The target was a bacterial cyclase, possibly a single domain of it.

Target sequence: MAHLIIRHKVADFSKWKTAFDAHADARRKAGSRGGTLYRSADNPNETLIVLEWDSVANARKFTQSSDLQETMKRAGVVDQPALFFLDDGEPVKF

Starting antibody Fv, each chain numbered sequentially: VH: QVQLVQSGAEVKKPGASVKVSCKAFGYTLTNSNVHWVRQAPGQGLEWVGWISFILNWKNYAQKFQGRVTMTRDTSISTAYMELSRLRSDDTAVYYCARAKEGKNALDIWGQGTMVTVSS VL: DIQMTQSPSSVSASVGDRVTIACRASESVDNYLNWYQQRPGKAPQLLIYAASSLQSGVPSRFSGSGSGTDFTLTINSLQPEDFATYYCQQNYGFTATFGGGTKLEIK

Predicted starting complex, target first:
Amino acid sequence: MAHLIIRHKVADFSKWKTAFDAHADARRKAGSRGGTLYRSADNPNETLIVLEWDSVANARKFTQSSDLQETMKRAGVVDQPALFFLDDGEPVKF
Amino acid sequence: QVQLVQSGAEVKKPGASVKVSCKAFGYTLTNSNVHWVRQAPGQGLEWVGWISFILNWKNYAQKFQGRVTMTRDTSISTAYMELSRLRSDDTAVYYCARAKEGKNALDIWGQGTMVTVSS
Amino acid sequence: DIQMTQSPSSVSASVGDRVTIACRASESVDNYLNWYQQRPGKAPQLLIYAASSLQSGVPSRFSGSGSGTDFTLTINSLQPEDFATYYCQQNYGFTATFGGGTKLEIK
């Protein structure tokens, strides 16, 4: 299972969240299997999103699409996102 | 240490195109945007646009939309800016600069490339 | 595009003086405002990012303040190497624009 981490800041979390949720079907069709949204404890308008993907290749293709760029502009993303494409992980024991 | 090295000076006629390169050394451009900024002689800085090195996203200043194309080659850590249908008022030094990861400020600049457009 | 207005366009000052340069955005840019120094014949160099954060290696006599639309660069106790042109730049969202610049000249 591949993962994509997206970190960015938004102007208005509620407006952004509405747009993010409305984009869910596009992520699913592109190969995402869901994920988890986090908000920074230090800045509630800084988000970190961990998405599960069927492959790294599909995650890269999704992020390079003009659809994602336009969606982020419309949603009020205000910095240039940082992205991390991750292969298989290994569990960490305590 | 991170360094951006640009291609050499160009002399062009009106109506031609120019392509300027910007190669990164000592650093991969992962999660970096490369900006292009120009400065006409005796004038201020003018933002041309940026390209996301890993995402291939492009954003151009409205003034340059339709005349500028930004590309990159990840295999050689190089970004490019091509400006078409050149006019004499495109005469400027063209800089590339890296946006600081997570900060979006331009913390590393190339040395500049002089582009002269004259008949 | 968001427009940035700098004032003054030039200022004359002496070594040891305190200088203040203003930058105004046409709409709110929150704290997405950077300051650059450009010495003659050189590429610009980053001084301040995120309105008030000092870039590594920049002397503490430089400081930035403001948020929203109104921003200030302050240079305390000018040194000979500070005579240069200063630019503000917004980087809110997916565009970036520079102010017109402020040339700081020796009196």

Every structure and outcome here reflects a model's prediction of the interface, not a measurement.

In our computational screen, heavy N59W was predicted to weaken binding greatly. Heavy Asn59, in CDR-H2, had hydrogen bonded to target Gln69 and Lys73, polar residues on a helix. With tryptophan there, the antibody could not be placed reliably, so no new contacts could be read. A bulky ring was probably a poor substitute for a small amide beside those partners. The starting design was kept.

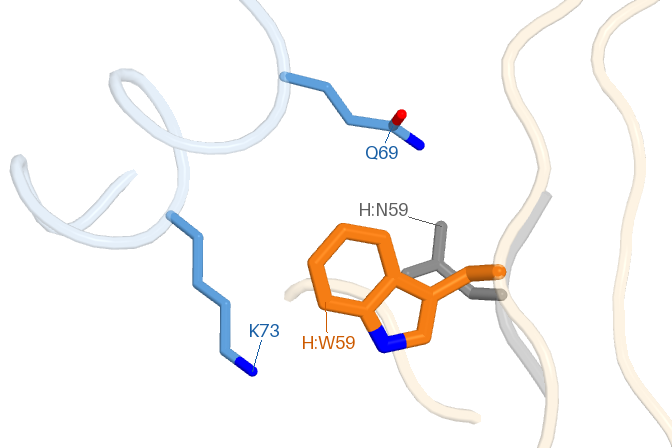
Heavy N59W is shown with the old side chain in gray, the new one in orange, and target Gln69 and Lys73 in blue. Each close-up shows one of several predicted models, with close polar atoms joined by dashes; some don't hold up in repeat predictions, and the text doesn't count them.

In this binder, heavy A105Y + light Y32F boosted predicted binding. Heavy position 105, in CDR-H3, made no consistent target contact as either residue. In CDR-L1, light Tyr32 had rested against target Val78, and phenylalanine kept that contact while also reaching target Lys9. Elsewhere, heavy Trp57 stopped packing against target Gln64. A ring without its hydroxyl may have suited the valine and the lysine's hydrocarbon stem, or heavy Tyr105 may have supported its loop, but neither mutation was tested alone. Both were carried forward.

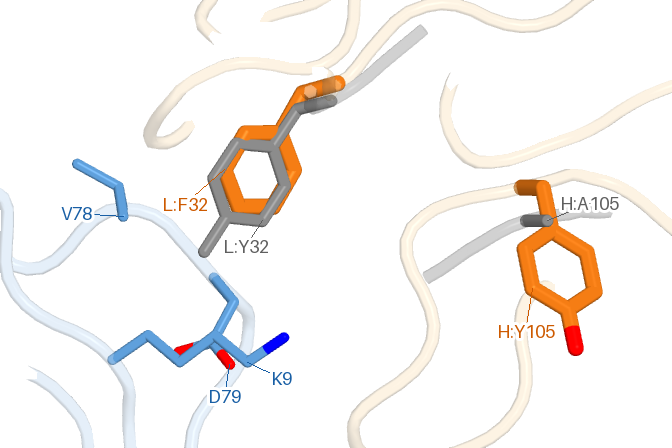
Heavy A105Y + light Y32F is shown with target Lys9, Val78 and Asp79.

For heavy I54L, the model expected binding to rise. The backbone at this CDR-H2 position hydrogen bonded to target Gln64 before and after, and leucine added packing against target Phe85. Leucine branches farther from the backbone than isoleucine, which plausibly brought its methyl groups within reach of the aromatic ring. The mutation joined the best design so far.

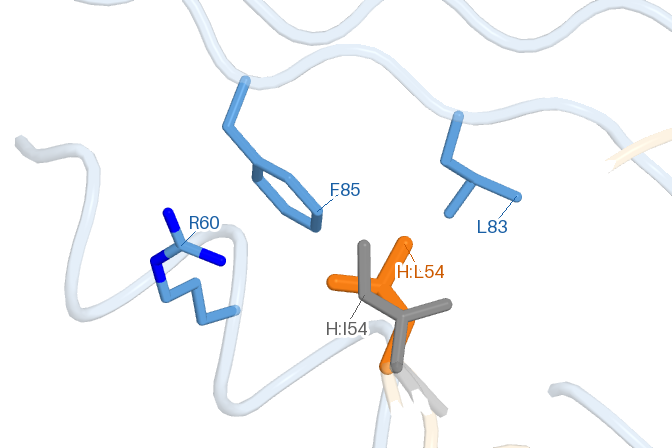
Heavy I54L is shown with target Arg60, Leu83 and Phe85.

The screen predicted that heavy N104S + light G93Y would weaken binding sharply. Heavy Asn104, in CDR-H3, had only grazed target Gln80, and serine made no lasting contact. Light Gly93, in CDR-L3, had used its backbone to hydrogen bond to target Gln80 and the backbone of target Val78. Tyrosine replaced those bonds with packing against target Ala11, Gly76 and Val78. Light Phe94 gained contact with target Met72, but heavy Leu54 lost target Gln64 and Phe85, and heavy Asn59 lost its bond to target Gln69. A large ring at such a close backbone approach may have shifted the whole interface, although the serine could have contributed. Neither mutation was kept.

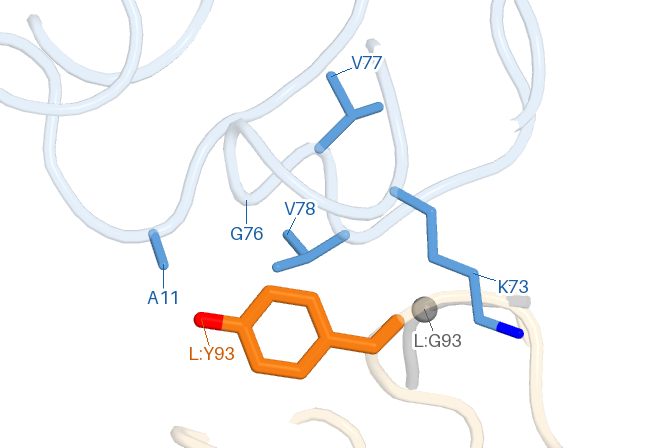
Light G93Y is shown with target Ala11, Lys73, Gly76, Val77 and Val78.

In this binder, heavy N33G reduced modelled binding. Heavy Asn33, in CDR-H1, had hydrogen bonded to target Gln80, which glycine hardly reached. Heavy Trp57 picked up target Pro81, while the bond from heavy Asn59 to target Gln69 disappeared. Amides pair well because each can donate and accept hydrogen bonds, and removing that pairing was the likely cost. Asparagine stayed.

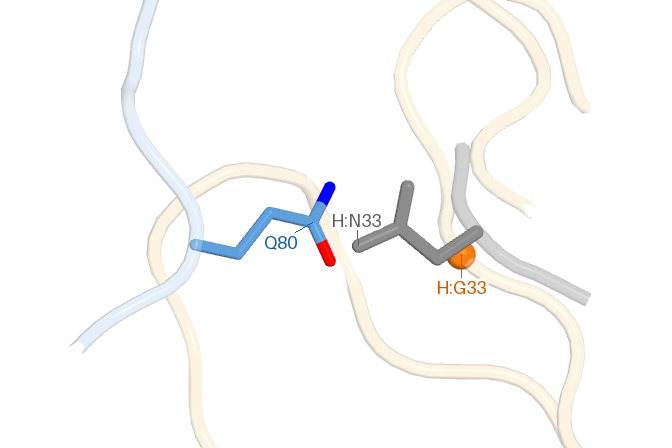
Heavy N33G is shown with target Gln80.

For heavy L55H, binding was expected to fall. Heavy Leu55, in CDR-H2, had lain against target Thr63 and Leu83, spanning a helix and a strand. Histidine touched only the strand, at target Leu83 and Phe85, and heavy Leu54 lost its own contact with Phe85. Heavy Trp57 gave up target Leu68 for packing against Thr63, Pro81 and Leu83, and heavy Asn59 no longer bonded to target Gln69. The flat, polar ring seemed to fit this largely nonpolar patch less well than leucine, which was retained.

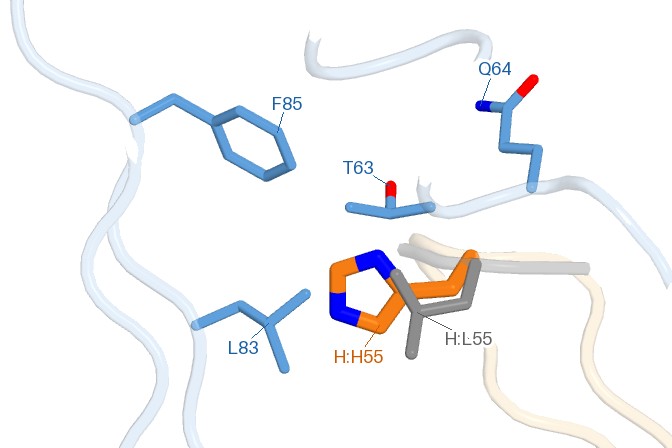
Heavy L55H is shown with target Thr63, Gln64, Leu83 and Phe85.

In our screen, heavy N59W, now made on the best design so far, was predicted to weaken binding. This time the contacts could be read. The indole lay against target Gln69 and Lys73, where asparagine had formed hydrogen bonds, and heavy Trp57 gained contact with target Pro81. Covering these polar side chains was apparently worth less than bonding to them. The variant was set aside.

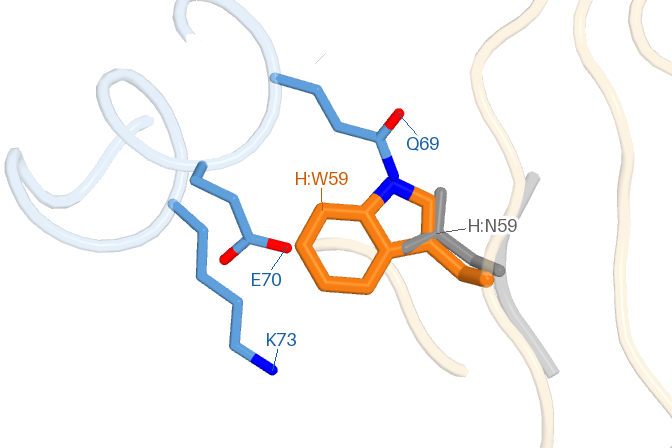
Heavy N59W is shown with target Gln69, Glu70 and Lys73.

In this binder, heavy W57N + K58Y greatly reduced predicted binding. In CDR-H2, heavy Trp57 had hydrogen bonded to the backbone of target Thr63 and nestled against target Leu68, Gln69 and Met72, while the backbone of heavy Lys58 bonded to target Gln69. The model found no dependable arrangement for the new complex. Asparagine is too small to cover the surface an indole does, which made it a plausible cause, though its effect could not be separated from the tyrosine's. Both mutations were dropped.

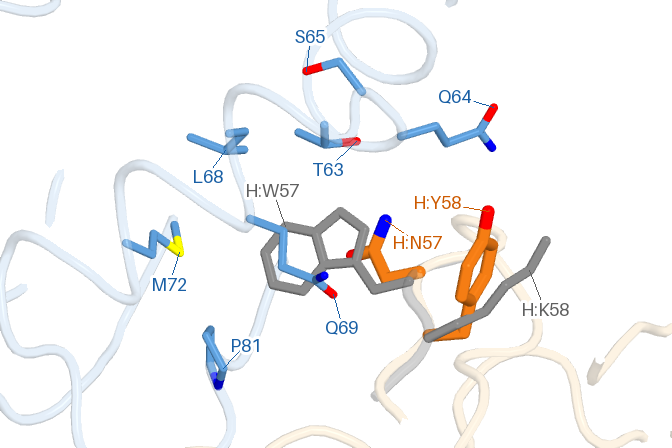
Heavy W57N + K58Y is laid onto the earlier design's pose, with target residues including Thr63, Leu68, Gln69 and Met72.

For heavy L55Y, the model expected binding to fall steeply. Tyrosine kept leucine's packing against target Leu83 and added hydrogen bonds to the backbone of target Pro81 and Leu83. However, it left target Thr63, and heavy Asn59 lost its bond to target Gln69 as heavy Trp57 gained Pro81. Together with the histidine result, this suggested that the site preferred a compact aliphatic side chain, and that new hydrogen bonds could not make up for a poorer fit. Leucine again stayed.

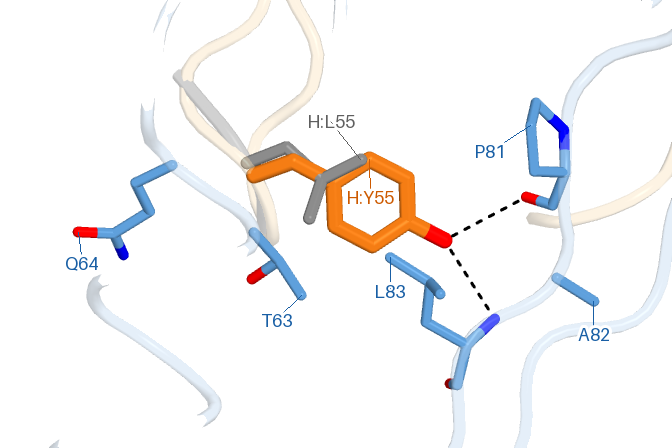
Heavy L55Y is shown with target Thr63, Gln64, Pro81, Ala82 and Leu83.

Our screen predicted much weaker binding for heavy W57F. Phenylalanine preserved the packing against target Leu68, Gln69 and Met72, but the hydrogen bond to the backbone of target Thr63 was gone. The bond between heavy Asn59 and target Gln69 went too, while light Phe94 gained target Met72. An aromatic ring alone seemed insufficient here: tryptophan is larger and carries an NH that can donate to a backbone carbonyl. It was retained.

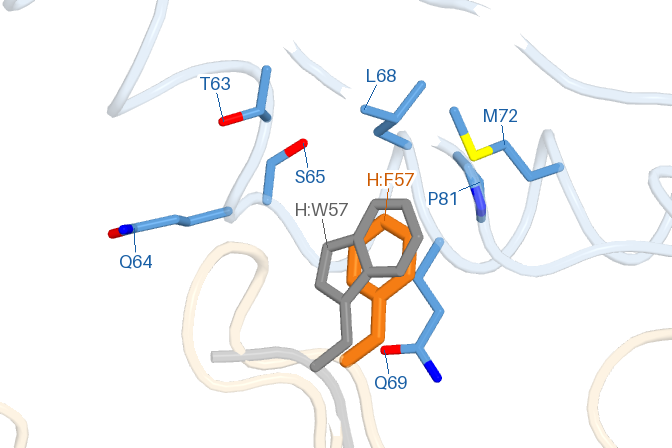
Heavy W57F is shown with target residues including Thr63, Leu68, Gln69 and Met72.

In this binder, heavy N33L + E101R lowered computed binding. Heavy Leu33 touched target Gln80 but could not hydrogen bond to it as asparagine had. In CDR-H3, heavy Glu101 had packed against target Ala82 and Leu83 and bonded to the Leu83 backbone, whereas arginine lay against target Ala82 and Phe84 without that bond. Heavy Asn59 also lost its bond to target Gln69. Each mutation removed a polar interaction, so either could have been responsible, and neither was carried forward.

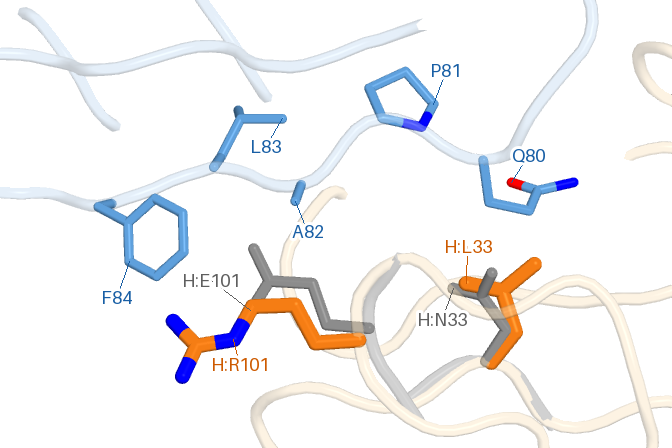
Heavy N33L + E101R is shown with target Gln80, Pro81, Ala82, Leu83 and Phe84.

For heavy N59H, the model expected a drop in binding. Histidine merely brushed target Lys73, and asparagine's hydrogen bonds to target Gln69 and Lys73 were lost. Gains elsewhere did not compensate: heavy Asn33 packed against target Gln80, heavy His35 bonded to it, and heavy Trp57 met target Pro81. Like tryptophan, this smaller and more polar ring appeared unable to reproduce the amide's bonding geometry. Asparagine was kept.

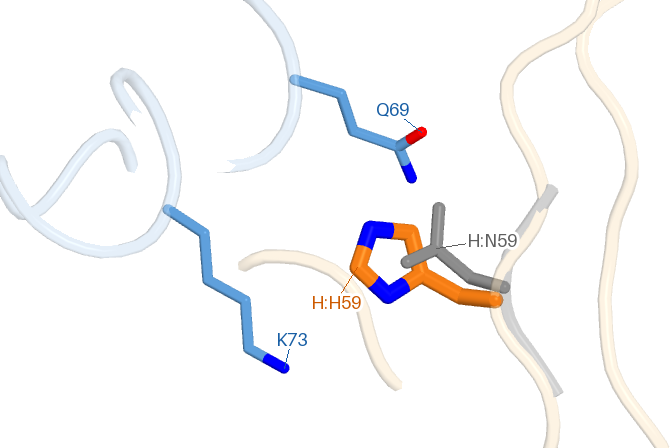
Heavy N59H is shown with target Gln69 and Lys73.

In the screen, heavy G102Y + light F94R was predicted to weaken binding severely. Heavy Gly102, in CDR-H3, had skimmed target Arg7, Gln80, Pro81 and Ala82, and light Phe94, in CDR-L3, had leaned on target Lys73 and Val77. The variant's placement was too uncertain for contacts to explain the result. Tyrosine may have lacked room, and arginine would have brought positive charge near a lysine and a nonpolar valine. The pair was discarded.

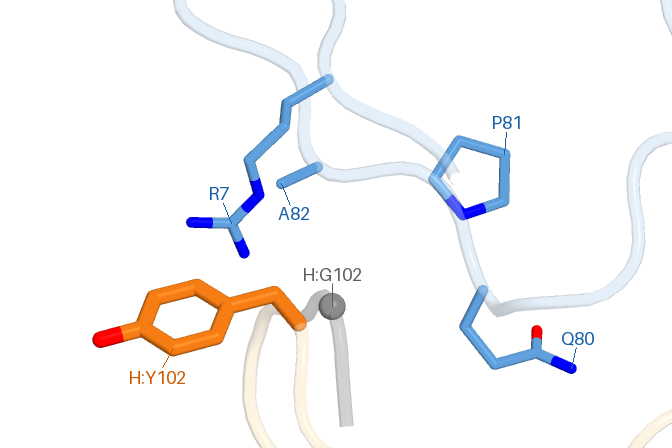
Heavy G102Y is laid onto the earlier design's pose, with target Arg7, Gln80, Pro81 and Ala82.

In this binder, heavy E101Q boosted predicted binding. Like glutamate, glutamine packed against target Ala82 and Leu83 and hydrogen bonded to the Leu83 backbone. The only change elsewhere was the loss of the backbone bond from heavy Lys58 to target Gln69, so the contacts did not explain the gain. Possibly a neutral amide was easier to bury against this nonpolar stretch of strand than a charged group. The mutation entered the best design so far.

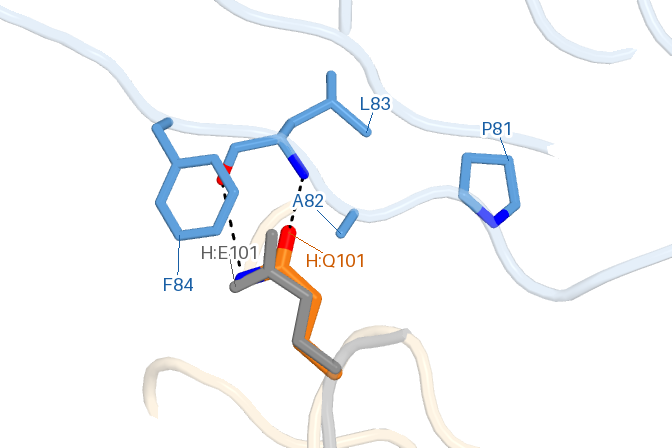
Heavy E101Q is shown with target Pro81, Ala82, Leu83 and Phe84.

For heavy G102N, the model expected binding to fall. Glycine had made only glancing contact with target Gln80, Pro81 and Ala82. Asparagine packed against Ala82 and formed a backbone-to-backbone hydrogen bond with Gln80, but heavy Asn104 lost its packing against that same glutamine. Adding a side chain may have crowded the loop or strained a conformation that glycine adopts easily. Glycine was retained.

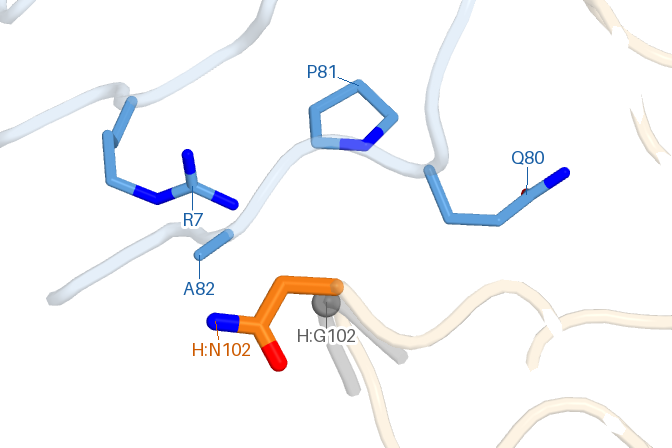
Heavy G102N is shown with target Arg7, Gln80, Pro81 and Ala82.

The best design overall carried heavy I54L + E101Q + A105Y and light Y32F. It was predicted to bind far better than the starting design, and its interface was modelled with confidence.

Final sequence: VH: QVQLVQSGAEVKKPGASVKVSCKAFGYTLTNSNVHWVRQAPGQGLEWVGWISFLLNWKNYAQKFQGRVTMTRDTSISTAYMELSRLRSDDTAVYYCARAKQGKNYLDIWGQGTMVTVSS VL: DIQMTQSPSSVSASVGDRVTIACRASESVDNFLNWYQQRPGKAPQLLIYAASSLQSGVPSRFSGSGSGTDFTLTINSLQPEDFATYYCQQNYGFTATFGGGTKLEIK

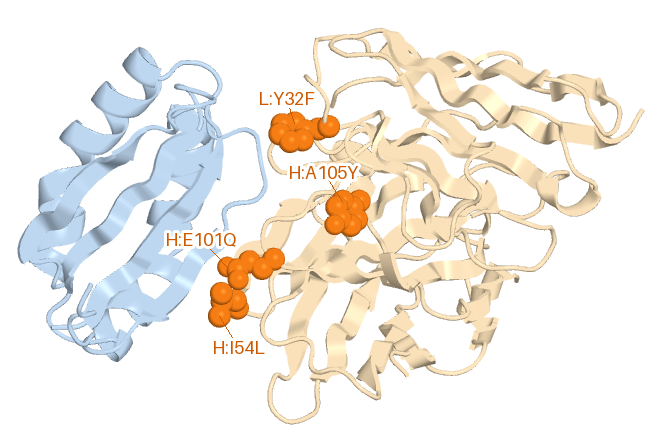
The whole final complex is shown with the target in pale blue, the binder in pale orange, and side chains that differ from the start as orange spheres.

Against this target, the predictions favored a CDR-H2 that combined close nonpolar packing with well-placed hydrogen bonds. That meant leucines at heavy 54 and 55 against target Phe85, Thr63 and Leu83, and tryptophan at heavy 57 to cover target Leu68, Gln69 and Met72 while bonding to the Thr63 backbone. Amides were preferred at the polar contacts: heavy Asn59 for target Gln69 and Lys73, heavy Asn33 for target Gln80, and heavy Gln101 for the target Leu83 backbone. Heavy Trp50 and Asn104 also engaged target Gln80. In the final model, light Phe32 and Tyr92 met target Val78, light Gly93 paired with its backbone, light Phe94 covered target Lys73, Val77 and Pro81, and light Asp30 formed a salt bridge with target Lys9, though no light position was tested alone.

The predictions argued against polar rings at heavy 55 and 59, a smaller side chain at heavy 57, charge at heavy 101, and replacing glycine at heavy 102 or, less certainly, light 93. New contacts that came at the expense of the existing fit generally lowered predicted binding, while the gains traceable to single mutations came from small adjustments of shape or charge.